The target is a bacterial microcompartment protein, one of the homohexamer-forming subunits from which these compartments build their shells. The site runs from a helix through a short loop and onto the adjoining strands.

Target sequence: MVETKGLTAAIEAADAMVKSANVLLVGYERIGSGTVTVIVRGDVGAVKAATDAGAAAARHVGEVKAVRHSPPPYRC

The starting binder, an antibody Fv: VH: EVQLQQSGPELEKPGASVKISCMASGYDFDLGDMNWVKQSNGKSLEWIGNIFPVRGHARYNQKFKDKATLTVDKSSSTAYMQLKSLTSEDSAVYYCARIDLSGIGTSAMDYWGQGTSVTVSS VL: DIVMTQSPATLSVTPGDRVSLSCRASQSISSYLHWYQQKSHESPRLLIKYASESVIPSRFSGSGSGSDFTLSINSVEPEDVGVYYCQNFQSYPLTFGSGTKLEIK

Co-folded model of the target and the binder:
Amino acid sequence: MVETKGLTAAIEAADAMVKSANVLLVGYERIGSGTVTVIVRGDVGAVKAATDAGAAAARHVGEVKAVRHSPPPYRC
Amino acid sequence: EVQLQQSGPELEKPGASVKISCMASGYDFDLGDMNWVKQSNGKSLEWIGNIFPVRGHARYNQKFKDKATLTVDKSSSTAYMQLKSLTSEDSAVYYCARIDLSGIGTSAMDYWGQGTSVTVSS
Amino acid sequence: DIVMTQSPATLSVTPGDRVSLSCRASQSISSYLHWYQQKSHESPRLLIKYASESVIPSRFSGSGSGSDFTLSINSVEPEDVGVYYCQNFQSYPLTFGSGTKLEIK
Repeated sequence: MVETKGLTAAIEAADAMVKSANVLLVGYERIGSGTVTVIVRGDVGAVKAATDAGAAAARHVGEVKAVRHSPPPYRC
Repeated sequence: EVQLQQSGPELEKPGASVKISCMASGYDFDLGDMNWVKQSNGKSLEWIGNIFPVRGHARYNQKFKDKATLTVDKSSSTAYMQLKSLTSEDSAVYYCARIDLSGIGTSAMDYWGQGTSVTVSS
Repeated sequence: DIVMTQSPATLSVTPGDRVSLSCRASQSISSYLHWYQQKSHESPRLLIKYASESVIPSRFSGSGSGSDFTLSINSVEPEDVGVYYCQNFQSYPLTFGSGTKLEIK
């Protein structure tokens, strides 16, 4: 998953994640104070590639607060 | 309330193309994942693909990647599916269906369009 | 691709019967399975998400995890006539079972 400041950066992250790897976009979780988490699911390699690409994309438009890899099974 | 309104029935000749529309309302179009499903012989359901509206990125079932093209027009909250090189095997009902991305636990096709019948004459 | 196998293909019942519809995945999909109902001349409608989470409180309940799943109707009514589909949501491509047609005798 990729955690950002605000929804705009989260959407940019999600776009990059789904373009870069075969992952399923689960959705966006708002965790307060304008922080949004983008959650994806897939195999370990795909999730790693997606989260790396998503974090990079989000940093160009906003603040990235955290980057975490979730091996299967993923729980949010 | 969420609504998906599809374009009307199509009757086409083999080799033609058709473009089906799905107009969405009642939710933030950028926070919905638009899916397309083919129903053959009134029963068999097949996932064609999906499209994320923010940047128009589509993902396809391999079976349909050379048949279907998915696009969106965000200004009208409308999704489109074009089917090319039509054959009788393409005769079916086609649905759009939304997956809500605005929260956790919303990973199901919770709203469906009314369906668009495509008939390809021989 | 994950193959979803539903049985029986057709189930003929009497109103008031308790029935169970089976869905089996070709590999484990954990609980990432949805059930849909499609009545004649209508679009599919979501009934159960995540194998067991009912969308609306109803006579329908879902159970199972891994590769074996069941949709139960505790007392069939005439308006339940239609086709019931299970659907894999573990990974792409999303895949549907072939459906179970529910009929009233």

Residues are numbered sequentially along each chain, not by an antibody scheme. Every structure and outcome here is computed, and no affinity has been measured.

At the start, heavy-chain CDR-H2 lies against the target's helix, from Ile11 to Lys19. CDR-H3 follows the strand from Leu25 to Glu29, with heavy-chain Leu101 making a backbone hydrogen bond to the target's Tyr28. The light chain meets the target's Val23, Leu24 and Arg41.

In the first candidate, glutamate in place of light-chain Gln90 makes predicted binding no different. This CDR-L3 residue hydrogen-bonds to the target's Arg41 through its backbone, which either side chain allows, and the new charge forms no salt bridge. Heavy-chain Arg59 loses its bond to the target's Asn22 at no evident cost. The starting sequence remains the working design.

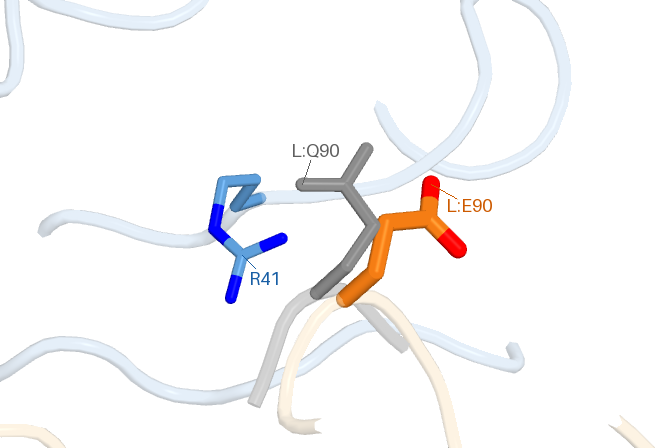
Glutamate in place of light-chain Gln90 beside the target's Arg41, with the old side chain gray, the new one orange and target residues blue. These views use one predicted model apiece and draw its polar contacts as dashes; the text follows the consensus of the predictions, so the two can differ.

The next candidate has lysine in place of heavy-chain Arg55, tyrosine in place of heavy-chain His57, leucine in place of heavy-chain Ile104 and valine in place of light-chain Phe89. By the model's reckoning it is a stronger binder, and it becomes the working design. Lysine keeps the salt bridge to the target's Glu12 and the contact with Asp15. Tyrosine still covers the target's Val18 and Lys19, though without histidine's hydrogen bond. Leucine stays against the target's Glu29, valine retains the backbone bond to Arg41, and heavy-chain Ser107 gains a bond to that same arginine. No single substitution can take the credit.

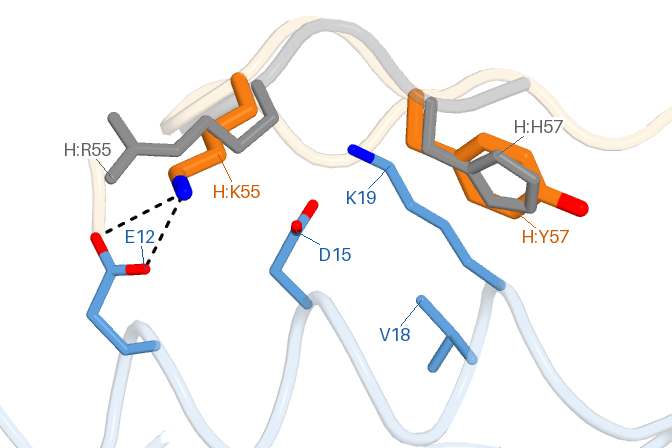
Tyrosine in place of heavy-chain His57 and lysine in place of heavy-chain Arg55, with the target's Glu12, Asp15, Val18 and Lys19.

The predicted verdict on isoleucine in place of heavy-chain Val54, with proline in place of heavy-chain Gly103, is greatly reduced binding. The model cannot place this candidate reliably. Valine had rested on the target's Ile11, and glycine had made a backbone hydrogen bond with Tyr28. Proline lacks an amide hydrogen and stiffens the loop, so it is a reasonable suspect, but the bulkier isoleucine could contribute.

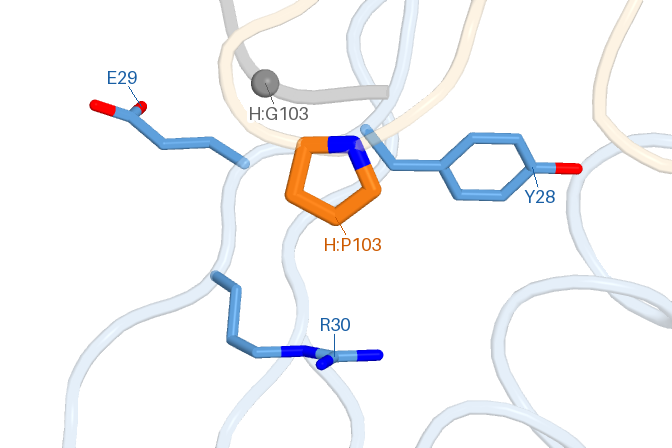
Proline in place of heavy-chain Gly103, with the target's Tyr28, Glu29 and Arg30.

With leucine in place of light-chain Tyr92, the binder is expected to outbind the working design, and this substitution is kept. Tyrosine touched the target's Val23 and Leu24, whereas leucine contacts only Leu24. Heavy-chain Arg59 also loses its bonds to the target's Val18, Ala21 and Asn22. The contacts therefore do not explain the gain, though leucine may simply fit this hydrophobic spot better.

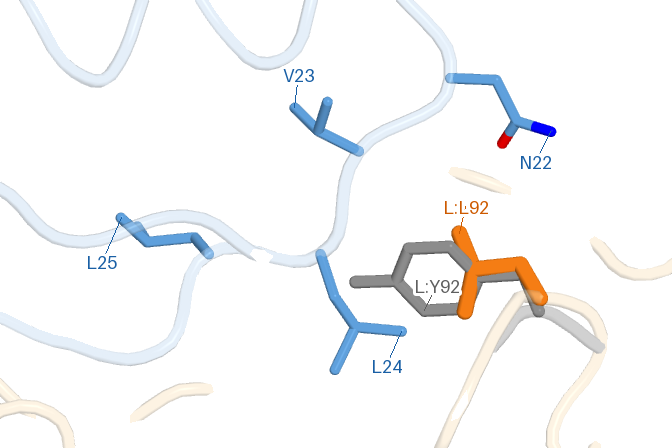
Leucine in place of light-chain Tyr92, with the target's Asn22, Val23, Leu24 and Leu25.

A candidate with serine in place of heavy-chain Gly103 and glycine in place of light-chain Leu94 shows diminished binding in the model. Serine only grazes the target's Tyr28, without glycine's backbone bond, and the light chain loses a marginal contact with Leu24. Either loss could matter, and a regained bond from light-chain Gln90 to the target's Arg41 does not compensate. Neither substitution is kept.

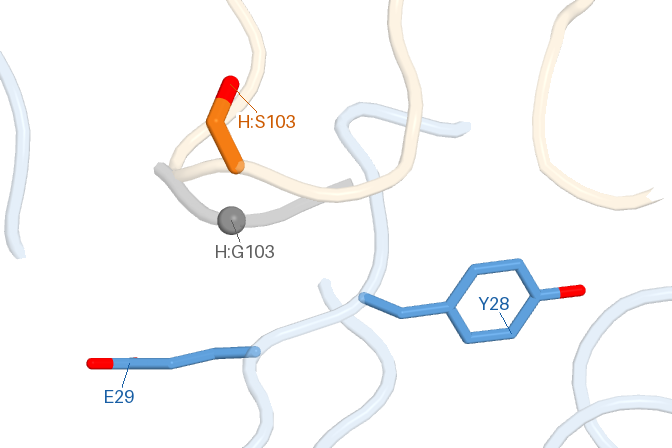
Serine in place of heavy-chain Gly103, with the target's Tyr28 and Glu29.

Next come phenylalanine in place of heavy-chain Leu101, tyrosine in place of heavy-chain Ser102, alanine in place of heavy-chain Gly105 and alanine in place of light-chain Leu92. According to the prediction, these make the binder far worse at holding the target, and no dependable complex emerges. Heavy-chain Leu101 had lain across the target's Leu25, Gly27 and Tyr28, while Ser102 and Gly105 brushed the same strand. Enlarging all three may crowd CDR-H3, and the light-chain alanine offers less to the target's Leu24.

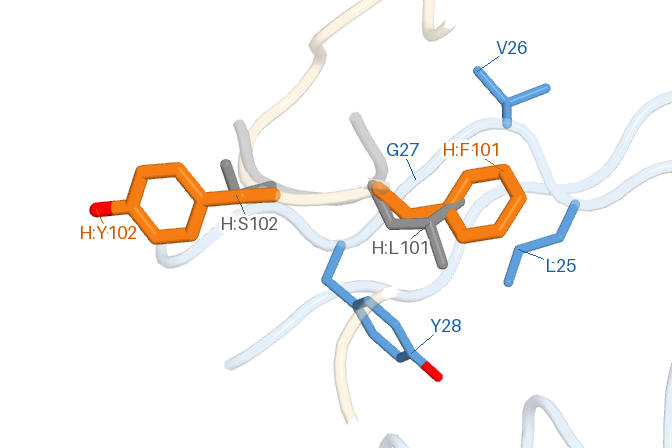
Phenylalanine in place of heavy-chain Leu101 and tyrosine in place of heavy-chain Ser102, with the target's Leu25 through Tyr28.

Serine in place of heavy-chain Gly32, with glutamine in place of heavy-chain Ser107, leaves predicted binding about the same. Position 32, in CDR-H1, makes no lasting target contact either way. Glutamine trades serine's hydrogen bond to the target's Arg41 for one to the Leu25 backbone, apparently an even exchange, and light-chain Gln90 bonds to Arg41 again. The working design is unchanged.

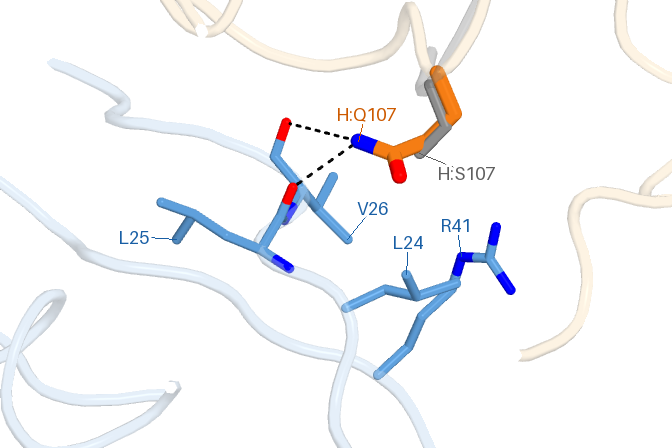
Glutamine in place of heavy-chain Ser107, with the target's Leu24, Leu25, Val26 and Arg41.

Another candidate pairs glutamine in place of heavy-chain Ser107 with valine in place of light-chain Tyr50. The model reckons it a stronger binder, and both are carried forward. This time the glutamine, whose amide can both donate and accept hydrogen bonds, reaches the target's Leu25 backbone and Arg41 together. Heavy-chain Gly105 gains a backbone bond with the target's Val26, heavy-chain Leu104 reaches Ile39, and light-chain Gln90 bonds to Arg41. The tyrosine had only skimmed that arginine, and valine makes no lasting contact. Removing the ring may let CDR-H3 settle, although valine is never tested alone.

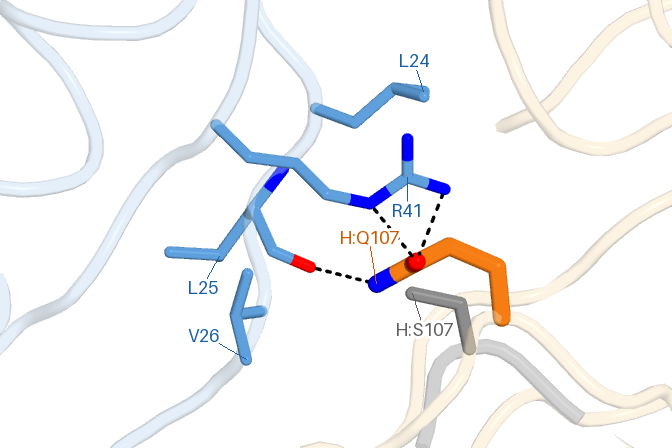
Glutamine in place of heavy-chain Ser107 in this candidate, with the target's Leu24, Leu25, Val26 and Arg41.

For glutamate in place of heavy-chain Asp33 and leucine in place of heavy-chain Met109, the computed verdict is unchanged binding. Neither position holds the target before or after, and the only addition is contact between heavy-chain Gln107 and the target's Leu24. The pair is set aside.

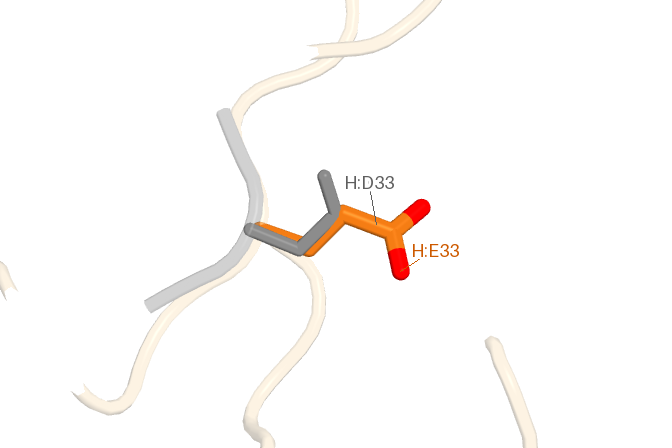
Glutamate in place of heavy-chain Asp33, with no target residue near enough to draw.

As long as it carries serine in place of heavy-chain Tyr57 and isoleucine in place of heavy-chain Leu101, the binder is predicted to fall far short of the working design. Its position on the target becomes uncertain. Serine is probably too small to cover the target's Val18 and Lys19 as tyrosine did. Isoleucine branches next to the backbone, which may suit the close fit against the target's Gly27 and Tyr28 less well than leucine.

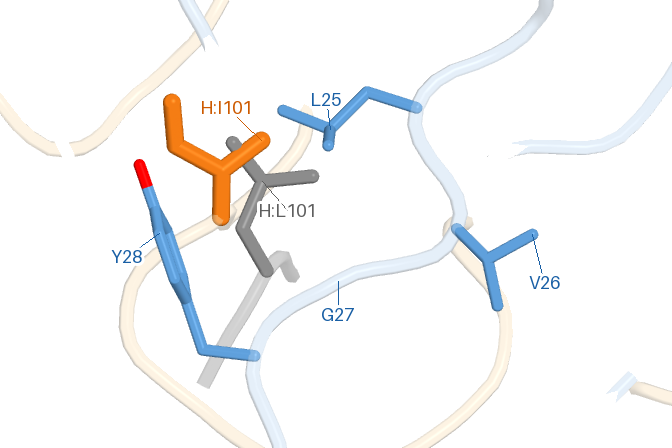
Isoleucine in place of heavy-chain Leu101, with the target's Leu25 through Tyr28.

With aspartate in place of heavy-chain Gly103 and isoleucine in place of light-chain Tyr32, modelled binding is sharply diminished, again without a trustworthy complex. The glycine had bonded to the backbone of the target's Tyr28, and the tyrosine had lain against Arg41. Aromatic rings stack well on arginine, so losing this one could be costly, but its effect cannot be separated from the aspartate's.

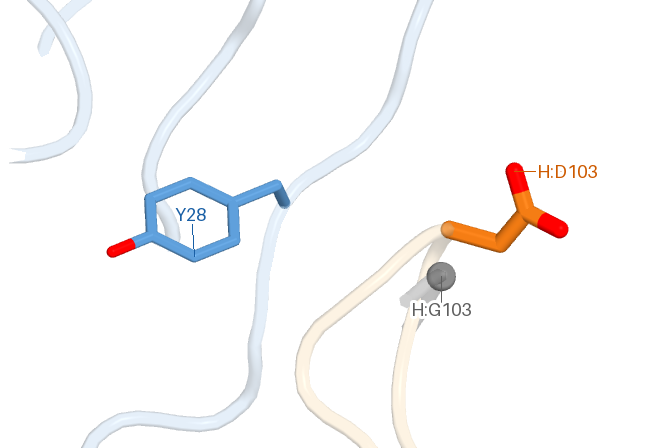
Aspartate in place of heavy-chain Gly103, beside the target's Tyr28.

According to the prediction, methionine in place of heavy-chain Gln107 and valine in place of light-chain Leu92 make the binder much worse at holding the target. Methionine touches the target's Leu24 but cannot reproduce glutamine's hydrogen bonds to Leu25 and Arg41. The shorter valine only brushes the target's Asn22 and Leu24, and heavy-chain Leu104 loses Glu29. Both the polar and the hydrophobic losses plausibly count.

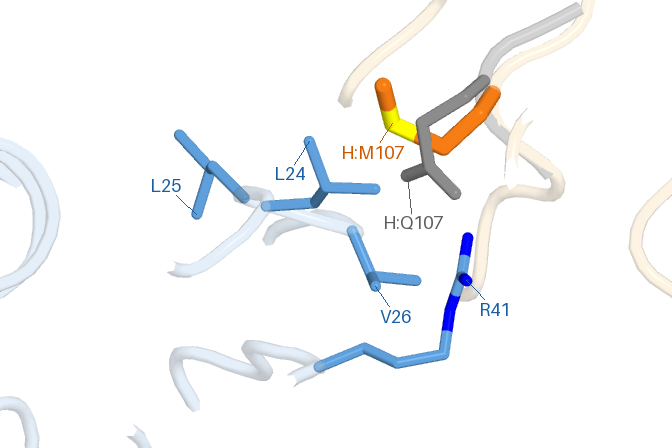
Methionine in place of heavy-chain Gln107, with the target's Leu24, Leu25, Val26 and Arg41.

Serine in place of heavy-chain Gly32, with glutamate in place of heavy-chain Gly103, makes predicted binding stronger, and both enter the working design. Serine again stays clear of the target. Glutamate gives up the backbone bond to the target's Tyr28 and only skims Val26 through Tyr28, but its neighbour, heavy-chain Leu104, gains contact with Gly27 and Tyr28. A reseated loop may be responsible. Glycine and its bond are evidently dispensable here, so their loss alone cannot explain the earlier results with proline, serine and aspartate.

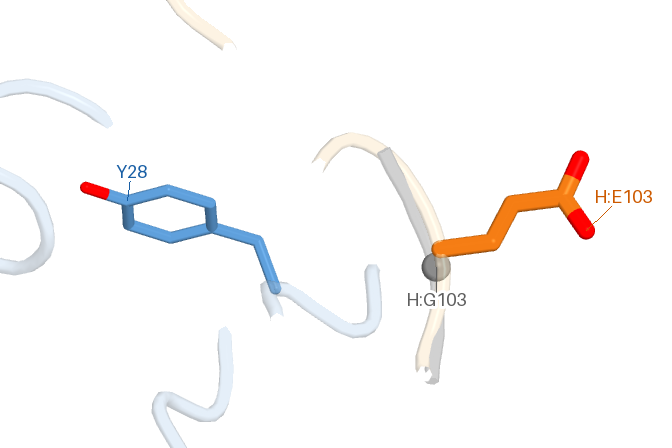
Glutamate in place of heavy-chain Gly103, beside the target's Tyr28.

Proline in place of heavy-chain Phe52, with leucine in place of heavy-chain Lys55, gives a far weaker binder by the model's reckoning. No convincing arrangement is found. Phenylalanine had spanned the target's Val18 and Leu25, and lysine had paired with Glu12. Proline cannot cover the same surface and leucine has no charge, so CDR-H2 probably loses both kinds of grip.

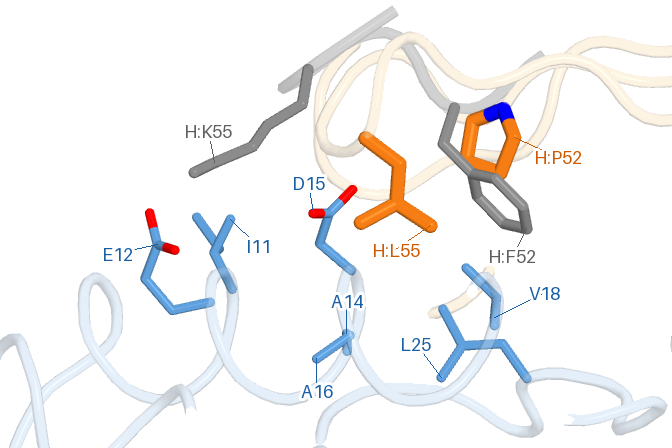
Proline in place of heavy-chain Phe52 and leucine in place of heavy-chain Lys55, laid onto the earlier design's pose near the target's Ile11, Glu12, Asp15, Val18 and Leu25.

The model's verdict on lysine in place of heavy-chain Leu31 and alanine in place of heavy-chain Gly105 is severely reduced binding, with no reliable docking. Leucine had nestled against the target's Leu7 and Tyr28, an unpromising place for a charge. Glycine had made a backbone bond with the target's Val26, where even an added methyl might intrude. Either could be to blame.

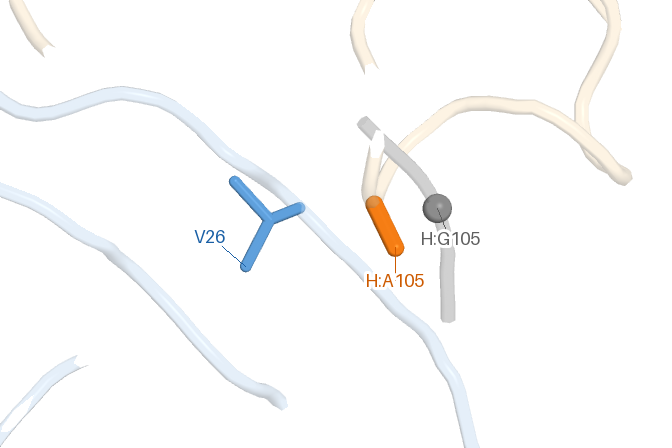
Alanine in place of heavy-chain Gly105, beside the target's Val26.

With glutamate in place of heavy-chain Asp33 on its own, the binder is expected to outbind the working design, and the substitution is kept. Aspartate made no lasting contact, and the longer glutamate just reaches the target's Leu25, which is too little to explain the gain. Its earlier neutral showing came with leucine at heavy-chain 109 and a different working design, so context may matter.

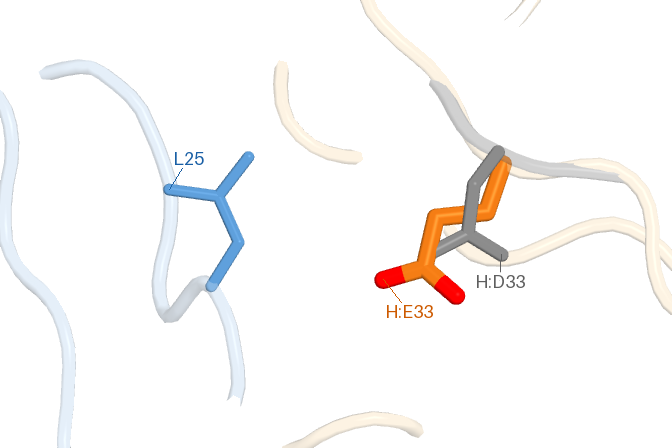
Glutamate in place of heavy-chain Asp33, beside the target's Leu25.

This candidate is the best overall, with a confidently modelled interface and predicted binding far better than at the start. It carries heavy-chain Ser32, Glu33, Lys55, Tyr57, Glu103, Leu104 and Gln107, and light-chain Val50, Val89 and Leu92.

Final design: VH: EVQLQQSGPELEKPGASVKISCMASGYDFDLSEMNWVKQSNGKSLEWIGNIFPVKGYARYNQKFKDKATLTVDKSSSTAYMQLKSLTSEDSAVYYCARIDLSELGTQAMDYWGQGTSVTVSS VL: DIVMTQSPATLSVTPGDRVSLSCRASQSISSYLHWYQQKSHESPRLLIKVASESVIPSRFSGSGSGSDFTLSINSVEPEDVGVYYCQNVQSLPLTFGSGTKLEIK

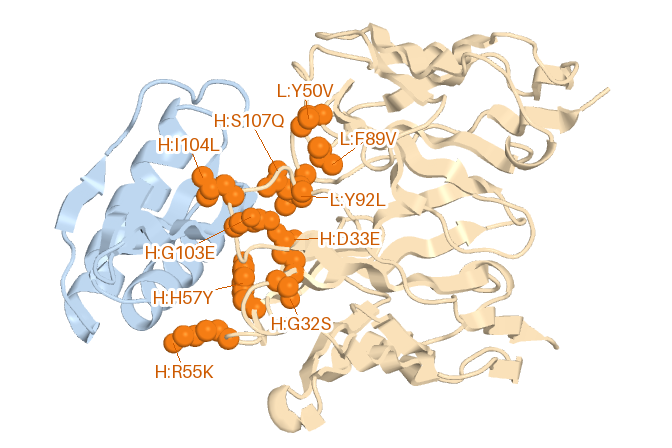
The whole final complex, with the target pale blue, the binder pale orange and side chains that differ from the start as orange spheres.

The predictions favor a CDR-H3 that lies closely along the target's strand from Leu25 to Glu29. That means leucines at heavy-chain 101 and 104, glycine at 105 for the backbone bond to the target's Val26, and glutamine at 107 to bridge the target's Leu25 and Arg41. Along the target's helix, they favor a positive charge at heavy-chain 55 facing Glu12, aromatic rings at 52 and 57 around Val18, and valine at 54 against Ile11. At the edges, they favor leucine at heavy-chain 31 against the target's Leu7 and Tyr28, leucine at light-chain 92 against Leu24, and tyrosine at light-chain 32 against Arg41, which also bonds to the CDR-L3 backbone.

The predictions disfavor proline in these loops, added bulk at heavy-chain 101, 102 and 105, charge on the hydrophobic contacts, smaller side chains at heavy-chain 57 or light-chain 92, and nonpolar replacements at heavy-chain 55 or 107. These warnings all come from combined substitutions, so each is less certain than the result of the candidate that carried it.